Q: The target is the protein with UniProt accession Q9LSS7: MGNTSDDDKILSYEDVVLRRSDLDILNGPIFLNDRVIEFYLSFLSTVHSSTTISLIPPSIAFWISNCPDTEYLKDFMKPLNLRDKDLLILPVNDNSNVEVAEGGLHWSLLVYYKEANTFVHHDSYMGVNRWSAKQLFKAVSPFVSNGDASYKECTDTPQQKNGYDCGVFLLATARVICEWFSSGGMKNRDELWFANVKETVPDLVNHLREEILALIKKLMSESVSK

The starting antibody Fv, numbered sequentially along its heavy (H:) and light (L:) chains, is: VH: QVQLQESGPGLVKPSQTLSLTCSFSGFSLSTSGVGVGWIRQPSGKGLEWLAHIYWDDDKSYNPSLKSRLTISKDTSKNQVSLKITSVTAADTAVYFCARYPGSTFDYWGQGTLVTVSS VL: DIQMTQSTSSLSASVGDRVTITCRASQGISNYLSWYQQKPGKAVKLLIYAASSLQSGVPSRFSGSGSGTDYTLTISSLQQEDFATYFCQQSWSTPYTFGQGTKLEIK

Predicted complex (target, then binder):
């Protein structure tokens, strides 16, 4: 009795449809799914409503990395207008084991900052996504630069304390970087947002699941009143 | 170079408190995301995780032992300590400390043997 | 608690052999698995993290594979210095648990 109510739609937010099971994911000590990640990235996009920031959905970032057809990639990428962006936030997922549907693979974050012409990879689990991040870097770089962008692994990235919070680290890091950029940024090429991430993300990840859950509940209440 | 070294009493009598210290170099607990943990190994047996502590003083304990364990740090001395109360012969083991940047123990000490004997 | 099972407690092999050591988790751990090497009188050494990622300074003859509940450590061409005990460990959920170990002995 009542077993279908767990997948009921609870919220439509931008292009993301959340279901009741997505709330259960936030409450549990379990891996975040693509929908929760996409939802929060969409929320950050509205909060940092700048035409020069682009937060790329997980499914789009994965497709870009794995597109076999260069001509189709060009046609797909053109409407995204990435060359006009000053900051790109790209989720990285290691989907090399797509045949196993037991949960998400590891999440990390690739960030492009135009003023430094540099891609930076943040990985909360000892850089395990380095290969996947490099593939995404290679696919995106021609569309934001003349192919001469630098790639950097940030070795000071805060490390997760458990096996299931990599998605939370991804979102916390993205939020801190967006806040850094919207506050004018620092003009030290060797420092960028690294100190802010190092200082802020560890505390933020302790509360972010609760914040996202509260946000979803708030938006659900506002949706009903319309 | 990352190095960790355990020190402990060698012999402890039953019912007493075992105190262990991990002294390390090549990293600091002021670095975000880094922790230090304790693992033990009874003679001829497998490894058992005991506890770890992070740079921000967040702590995790093995639930089966939590009531007897206390982990603490002294960031200025680059030390992490573990206390185990009410020891018995079952606590006889080699005790290791190891660096824990999250999800794995990447550098370990040599271990120190602690024997609980009356 | 997640139980980690290494079904083989001891293996005998010769220098040059390909050796495979297996580890099974009682539930899916999403590749949050590490492999360690232990020799008497020496510090434990991390070999593989995240199921397949090679730790810096570890020879390329070591490799890790697997997914879900089933993981393997492979040594492609066994060397004299590889005779040791090998442990797997899950980092998916506390308590972080180790396999019982597989002792690799010279034949």
């Amino acid at each position: 009795m009542g077993n279908t109510s767990d997948d009921d739609k609870i919220l439509s937010y931008e292009d993301v449809v959340l279901r009741r099971s997505d709330l259960d994911i936030l409450n549990g000590p379990i891996f975040l799914n693509d929908r929760v990640i996409e939802f929060y990235l969409s929320f950050l996009s509205t909060v940092h409503s700048s035409t020069t920031i682009s937060l790329i959905p997980p499914s789009i970032a994965f497709w870009i990395s794995n597109c076999p057809d260069t001509e189709y990639l060009k046609d797909f990428m053109k409407p995204l207008n990435l060359r006009d962006k000053d900051l790109l936030i790209l989720p990285v997922n290691d989907n090399s084991n797509v045949e196993v549907a037991e949960g998400g693979l590891h999440w990390s974050l690739l960030v492009y900052y135009k003023e430094a012409n540099t891609f930076v990879h943040h990985d909360s689990y000892m850089g395990v996504n380095r290969w996947s991040a490099k593939q995404l870097f290679k696919a995106v770089s021609p569309f934001v630069s003349n192919g001469d962008a630098s790639y950097k692994e940030c070795t000071d990235t805060p490390q997760q304390k458990n096996g299931y919070d990599c998605g939370v680290f991804l979102l916390a890091t993205a939020r801190v970087i967006c806040e850094w950029f919207s506050s004018g940024g620092m003009k030290n090429r060797d420092e960028l947002w690294f100190a802010n991430v190092k200082e802020t993300v560890p505390d933020l990840v302790n509360h972010l699941r609760e914040e996202i859950l509260a946000l979803i509940k708030k938006l659900m209440s506002e949706s009903v009143s319309k | 170079q990352v190095q960790l070294q355990e020190s402990g009493p060698g012999l402890v009598k039953p019912s007493q408190t075992l105190s262990l210290t991990c002294s390390f170099s090549g990293f600091s607990l002021s670095t975000s995301g880094v922790g230090v943990g304790w693992i033990r190994q009874p003679s001829g047996k497998g490894l058992e995780w005991l506890a770890h502590i992070y740079w921000d003083d967040d702590k995790s304990y093995n639930p089966s032992l939590k009531s007897r364990l206390t982990i603490s740090k002294d960031t200025s001395k680059n030390q992490v300590s573990l206390k185990i109360t009410s020891v018995t012969a079952a606590d006889t083991a080699v005790y290791f400390c190891a660096r824990y940047p999250g999800s794995t123990f990447d550098y370990w000490g040599q271990g120190t043997l602690v024997t609980v004997s009356s | 608690d997640i139980q980690m099972t290494q079904s083989t407690s001891s293996l005998s092999a010769s220098v040059g052999d390909r050796v495979t050591i297996t580890c099974r988790a009682s539930q899916g751990i999403s590749n949050y698995l590490s492999w360690y090497q232990q020799k008497p009188g020496k510090a434990v050494k991390l070999l593989i993290y995240a199921a397949s990622s090679l730790q810096s300074g570890v020879p390329s003859r070591f490799s890790g594979s697997g997914s879900g509940t089933d993981y393997t450590l492979t040594i492609s061409s066994l060397q004299q210095e590889d005779f040791a005990t090998y442990f797997c460990q899950q980092s998916w959920s506390t308590p972080y648990t180790f396999g019982q170990g597989t002792k690799l002995e010279i034949k």

A: All structures and outcomes here are computed predictions, which real binding may not follow.

Q: Assess whether tyrosine in place of each of L:Ser30, L:Ala50 and L:Trp92 damages binding.

A: It doesn't; predicted binding is equally poor. Neither design settles into a reliable pose, so there are no contacts to compare. The starting design remains the baseline.

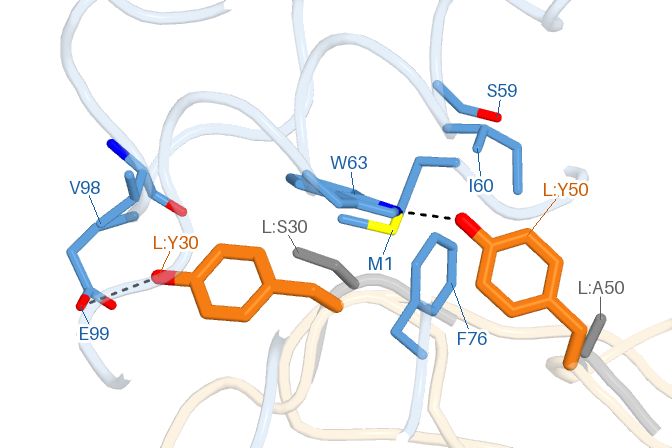
Tyrosines at L:30 and L:50 near target Trp63 and Phe76, with the old binder overlaid on the new pose (old side chains gray, new orange, target blue). Each close-up shows one of several predicted models, with close polar atoms joined by dashes; the description keeps to bonds found in a majority of the models.

Q: With tyrosine in place of H:His52, is binding better, worse or the same?

A: Far better, in the prediction. A well-defined pose appears, with H:Tyr52 in CDR-H2 resting against target Lys161. The larger ring plausibly suits the lysine's hydrocarbon stem and positive charge better than histidine does. This becomes the baseline.

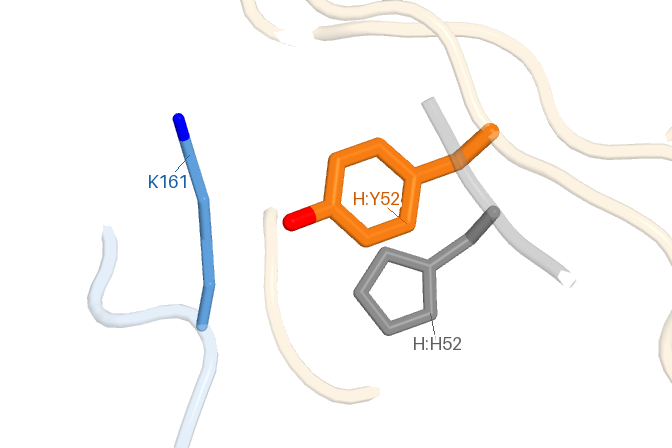
Tyrosine in place of H:His52, beside target Lys161.

Q: Would a variant with histidine in place of H:Tyr52 and tyrosine in place of both H:Lys59 and L:Trp92 be preferred?

A: No, the baseline is predicted to bind far better. There, L:Trp92 in CDR-L3 lies against target Phe31, Gly163 and Tyr164, while H:Lys59 has no lasting contact. The variant cannot be placed reliably, probably because it gives up the tyrosine beside target Lys161.

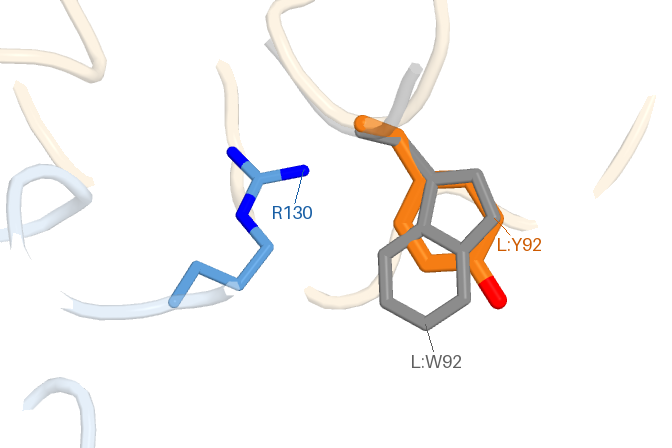
Tyrosine in place of L:Trp92 near target Arg130, with the old binder overlaid on the new pose.

Q: How is binding affected by histidine in place of H:Tyr52, phenylalanine in place of L:Ser30 and tyrosine in place of L:Trp92?

A: Very negatively, as modelled. Both original light-chain residues touch target Phe31, but the new pose is too uncertain to show what their replacements do. Histidine at H:52 is again the likely cause.

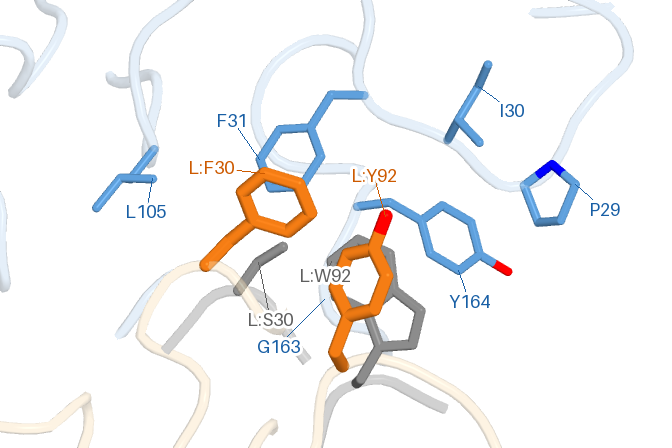
Tyrosine at L:92 and phenylalanine at L:30, with target Phe31, Leu105 and Tyr164.

Q: Histidine in place of H:Tyr52, alanine in place of H:Gly102 and tyrosine in place of L:Trp92 would impair recognition. True?

A: True, predicted recognition is severely impaired. H:Gly102 in CDR-H3 only grazes target Gln159 and Gln160 in the baseline, and the variant has no dependable pose. Since histidine's return could explain that, this trial says little about the other substitutions.

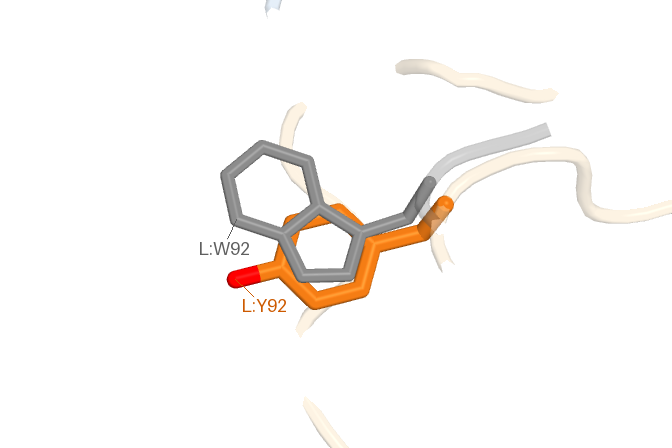
Tyrosine in place of L:Trp92, with the old binder overlaid on the new pose and no target residue near enough to draw.

Q: Is the binder worse with tyrosine in place of both L:Ala50 and L:Trp92?

A: No, it is predicted to bind far better, and becomes the baseline. In CDR-L2, L:Tyr50 keeps alanine's packing against target Tyr125 and Val128, and trades a backbone hydrogen bond to Tyr125 for a hydrogen bond to target Asp94, plausibly thanks to its longer reach. L:Tyr92 keeps the backbone bond to target Gly163 and the packing on Gly163 and Tyr164.

Nearby, L:Asn31 gains contact with target Leu105, L:Tyr32 loses its bond to target Gly163, and packing on target Phe31 disappears. Neither substitution can be credited alone. Both also appear in the first trial, so their benefit may depend on H:Tyr52 or on avoiding tyrosine at L:30.

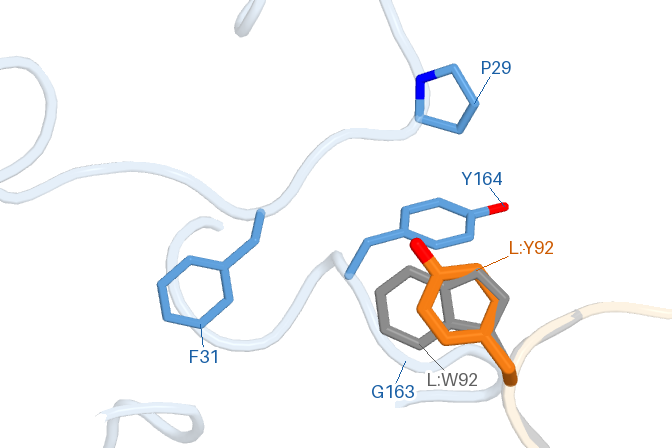
Tyrosine in place of L:Trp92, with target Pro29, Phe31, Gly163 and Tyr164.

Q: Assess whether alanine in place of H:Gly102, threonine in place of L:Ser53 and glutamate in place of L:Gln55 damage binding.

A: They do; predicted binding suffers greatly, and the pose becomes uncertain. In the baseline, H:Gly102 brushes target Tyr125, Gln159 and Gln160, while L:Ser53 and L:Gln55 in CDR-L2 skim target Val128 and Met126, respectively. Such faint contacts don't explain the loss.

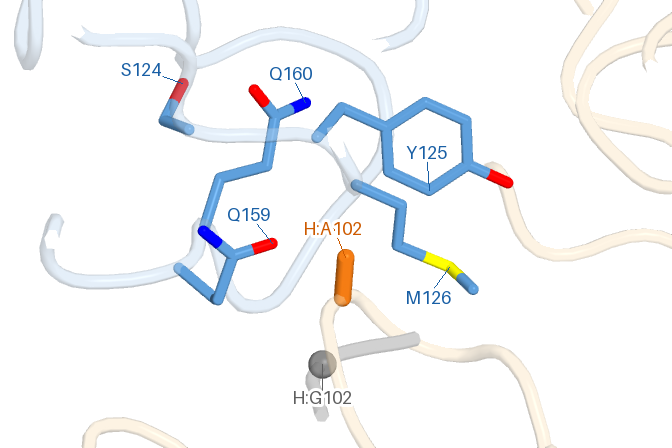
Alanine in place of H:Gly102, with target Tyr125, Met126, Gln159 and Gln160.

Q: With arginine in place of L:Gly28 and threonine in place of L:Ser30, is binding better, worse or the same?

A: About the same, as computed, so the baseline stays. In CDR-L1, L:Arg28 forms a salt bridge with target Glu102 where glycine has no partner, and L:Thr30 meets target Leu105 more fully than serine. However, H:Asp56 nears the like-charged target Asp203, and H:Ser103 loses its bond to the backbone of target Gln160, perhaps cancelling those gains.

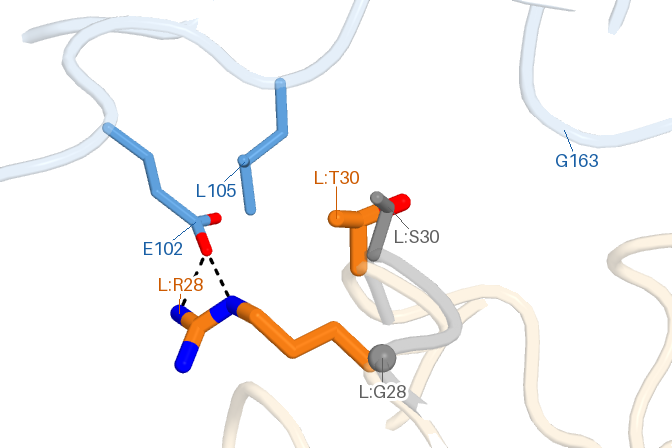
Arginine at L:28 and threonine at L:30, with target Glu102, Leu105 and Gly163.

Q: Would a variant with leucine in place of both H:Thr104 and L:Gln55 be preferred?

A: No, the baseline's expected binding is far better. H:Thr104 sits against target Met126, which L:Gln55 just reaches. Leucine might seem a natural partner for methionine, yet no reliable pose remains. Crowding or the loss of polar groups could be responsible.

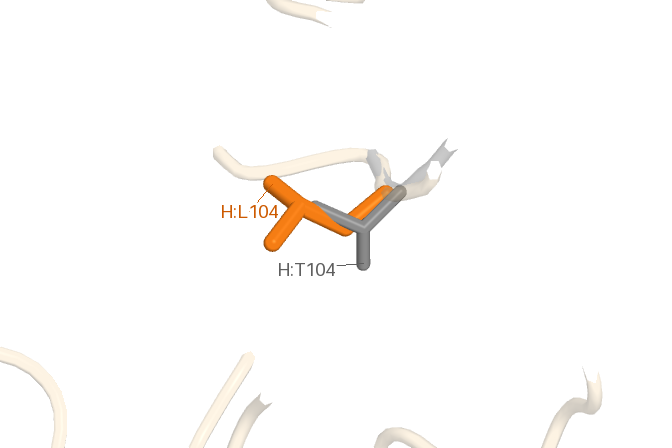
Leucine in place of H:Thr104, with the old binder overlaid on the new pose and no target residue within drawing range.

Q: How is binding affected by serine in place of H:Gly35 and alanine in place of H:Gly102?

A: Very negatively, in the prediction, with no clear pose. H:Gly35 in CDR-H1 has no steady target partner, and H:Gly102 makes only glancing contacts. Replacing glycines can alter loop shape, but the contacts reveal no cause.

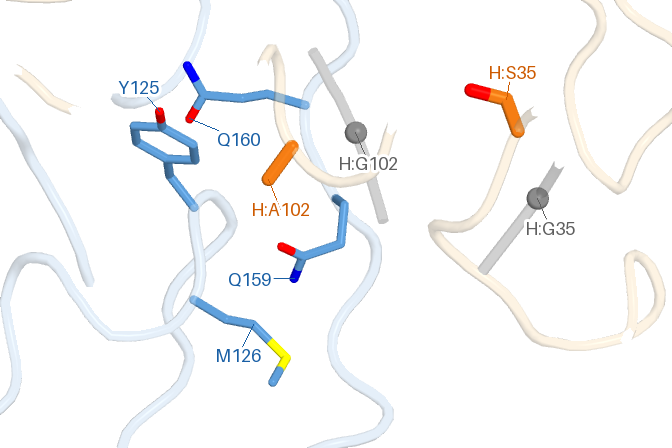
Serine at H:35 and alanine at H:102, with target Tyr125, Met126, Gln159 and Gln160.

Q: Serine in place of H:Gly33, alanine in place of H:Gly102 and arginine in place of L:Gly28 would impair recognition. True?

A: Not true; predicted recognition improves, and all three enter the baseline. H:Ser33 in CDR-H1 gains a hydrogen bond to target Asp156. H:Ala102, with its added methyl, packs against target Tyr125 and Met126, while L:Arg28 finds no lasting partner. H:Ser103 now bonds to target Tyr125 instead of the Gln160 backbone, and H:Tyr54 loses its bond to the target Gln159 backbone.

The same alanine appears in three much poorer variants, so its value seems to depend on the accompanying substitutions.

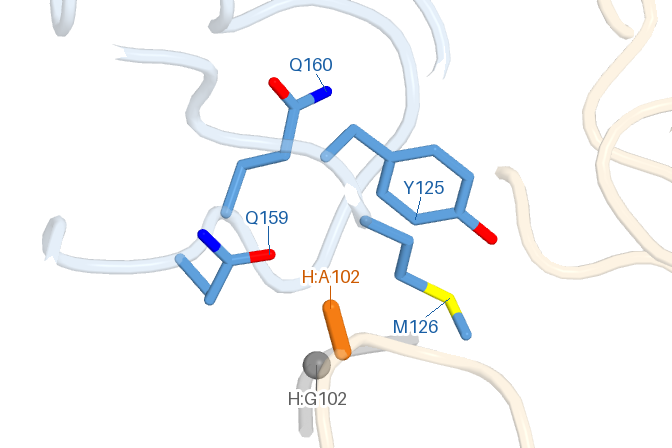
Alanine in place of H:Gly102, beside target Tyr125, Met126, Gln159 and Gln160.

Q: Is the binder worse with tyrosine in place of H:Ser32 and glycine in place of H:Ser33?

A: Yes, modelled binding is far worse, and the pose is unreliable. Glycine removes the hydroxyl available to target Asp156, while tyrosine adds bulk at a position with no steady contact. Either could contribute.

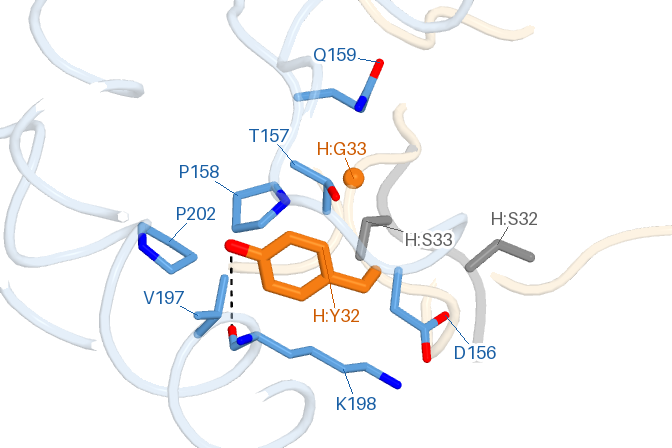
Tyrosine at H:32 and glycine at H:33 near target Asp156 and Lys198, with the old binder overlaid on the new pose.

Q: Assess whether glycine in place of H:Ser33, asparagine in place of H:Ser103 and threonine in place of L:Ser30 damage binding.

A: They do; predicted binding suffers greatly despite some new contacts. H:Asn103 keeps serine's contacts with target Tyr125 and Lys161 and adds a bond to the target Asn162 backbone. L:Thr30 only brushes the target, and L:Asn31 shifts from target Leu105 to Gly103 and Gly104. The bonds from H:Ser33 to target Asp156 and from L:Ser91 to target Tyr125 vanish, which may outweigh the gains.

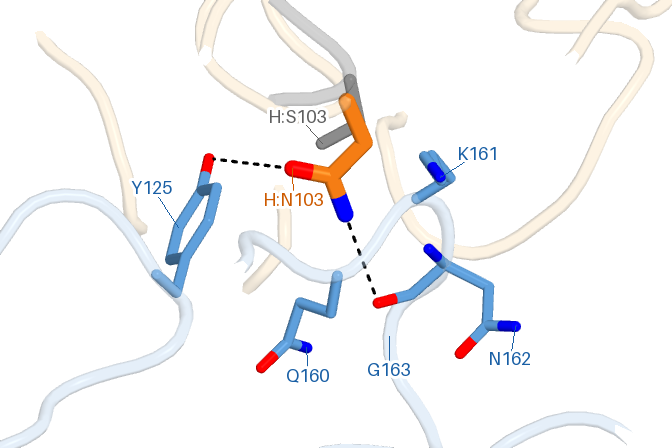
Asparagine in place of H:Ser103, with target Tyr125, Lys161 and Asn162.

Q: With glycine in place of both H:Ser33 and L:Arg28, and methionine in place of H:Val34, is binding better, worse or the same?

A: Far worse, as predicted, with no trustworthy pose. Of the replaced residues, only H:Ser33 steadily contacts the target. Every trial removing it fares badly, suggesting that its bond to target Asp156 matters, though none isolates it.

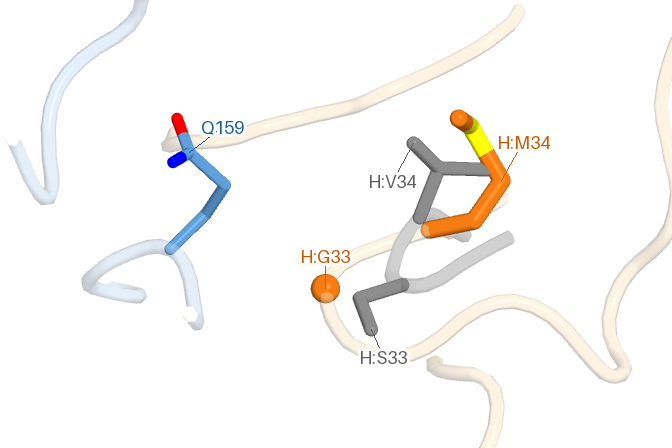
Glycine at H:33 and methionine at H:34 near target Gln159, with the old binder overlaid on the new pose.

Q: Would a variant with lysine in place of H:Asp57 and histidine in place of L:Asn31 be preferred?

A: No; predicted binding is about the same, so the baseline stays. Neither residue at H:57 holds the target, and L:His31 meets target Leu105 as asparagine does. Contacts gained elsewhere, including a salt bridge from H:Asp56 to target Lys161, bring no clear benefit.

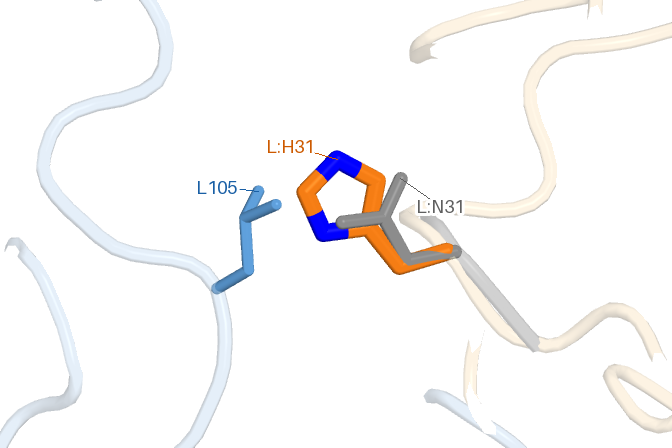
Histidine in place of L:Asn31, beside target Leu105.

Q: Which design is best overall?

A: The one carrying H:Ser33, H:Tyr52, H:Ala102, L:Arg28, L:Tyr50 and L:Tyr92, predicted to bind far better than the start: VH: QVQLQESGPGLVKPSQTLSLTCSFSGFSLSTSSVGVGWIRQPSGKGLEWLAYIYWDDDKSYNPSLKSRLTISKDTSKNQVSLKITSVTAADTAVYFCARYPASTFDYWGQGTLVTVSS VL: DIQMTQSTSSLSASVGDRVTITCRASQRISNYLSWYQQKPGKAVKLLIYYASSLQSGVPSRFSGSGSGTDYTLTISSLQQEDFATYFCQQSYSTPYTFGQGTKLEIK

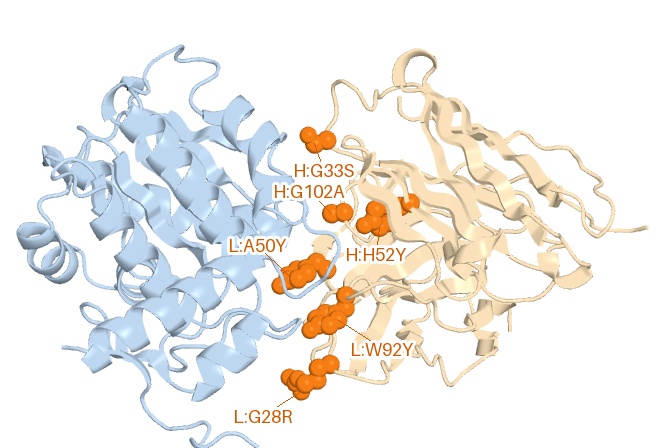
The whole final complex, with the target pale blue, the binder pale orange and side chains that differ from the start as orange spheres.

Q: What does this target want from a binder?

A: The predictions favor surrounding target Lys161 with aromatic rings, from H:Tyr52, H:Tyr54 and H:Tyr100, and a negative charge from H:Asp58. Only H:Tyr52 has its benefit shown in isolation.

The target patch of Tyr125, Met126 and Val128 takes compact residues from H:Pro101 to H:Thr104, plus the rings of L:Tyr49 and L:Tyr50. Hydroxyl-bearing side chains at H:33 and L:50 reach target Asp156 and Asp94, respectively, while L:Tyr32 and L:Tyr92 cover target Gly163.

The predictions disfavor histidine at H:52 and, less certainly because the substitutions come in groups, returning H:33 to glycine or replacing L:Gln55 or H:Thr104. Extra salt bridges need not improve predicted binding.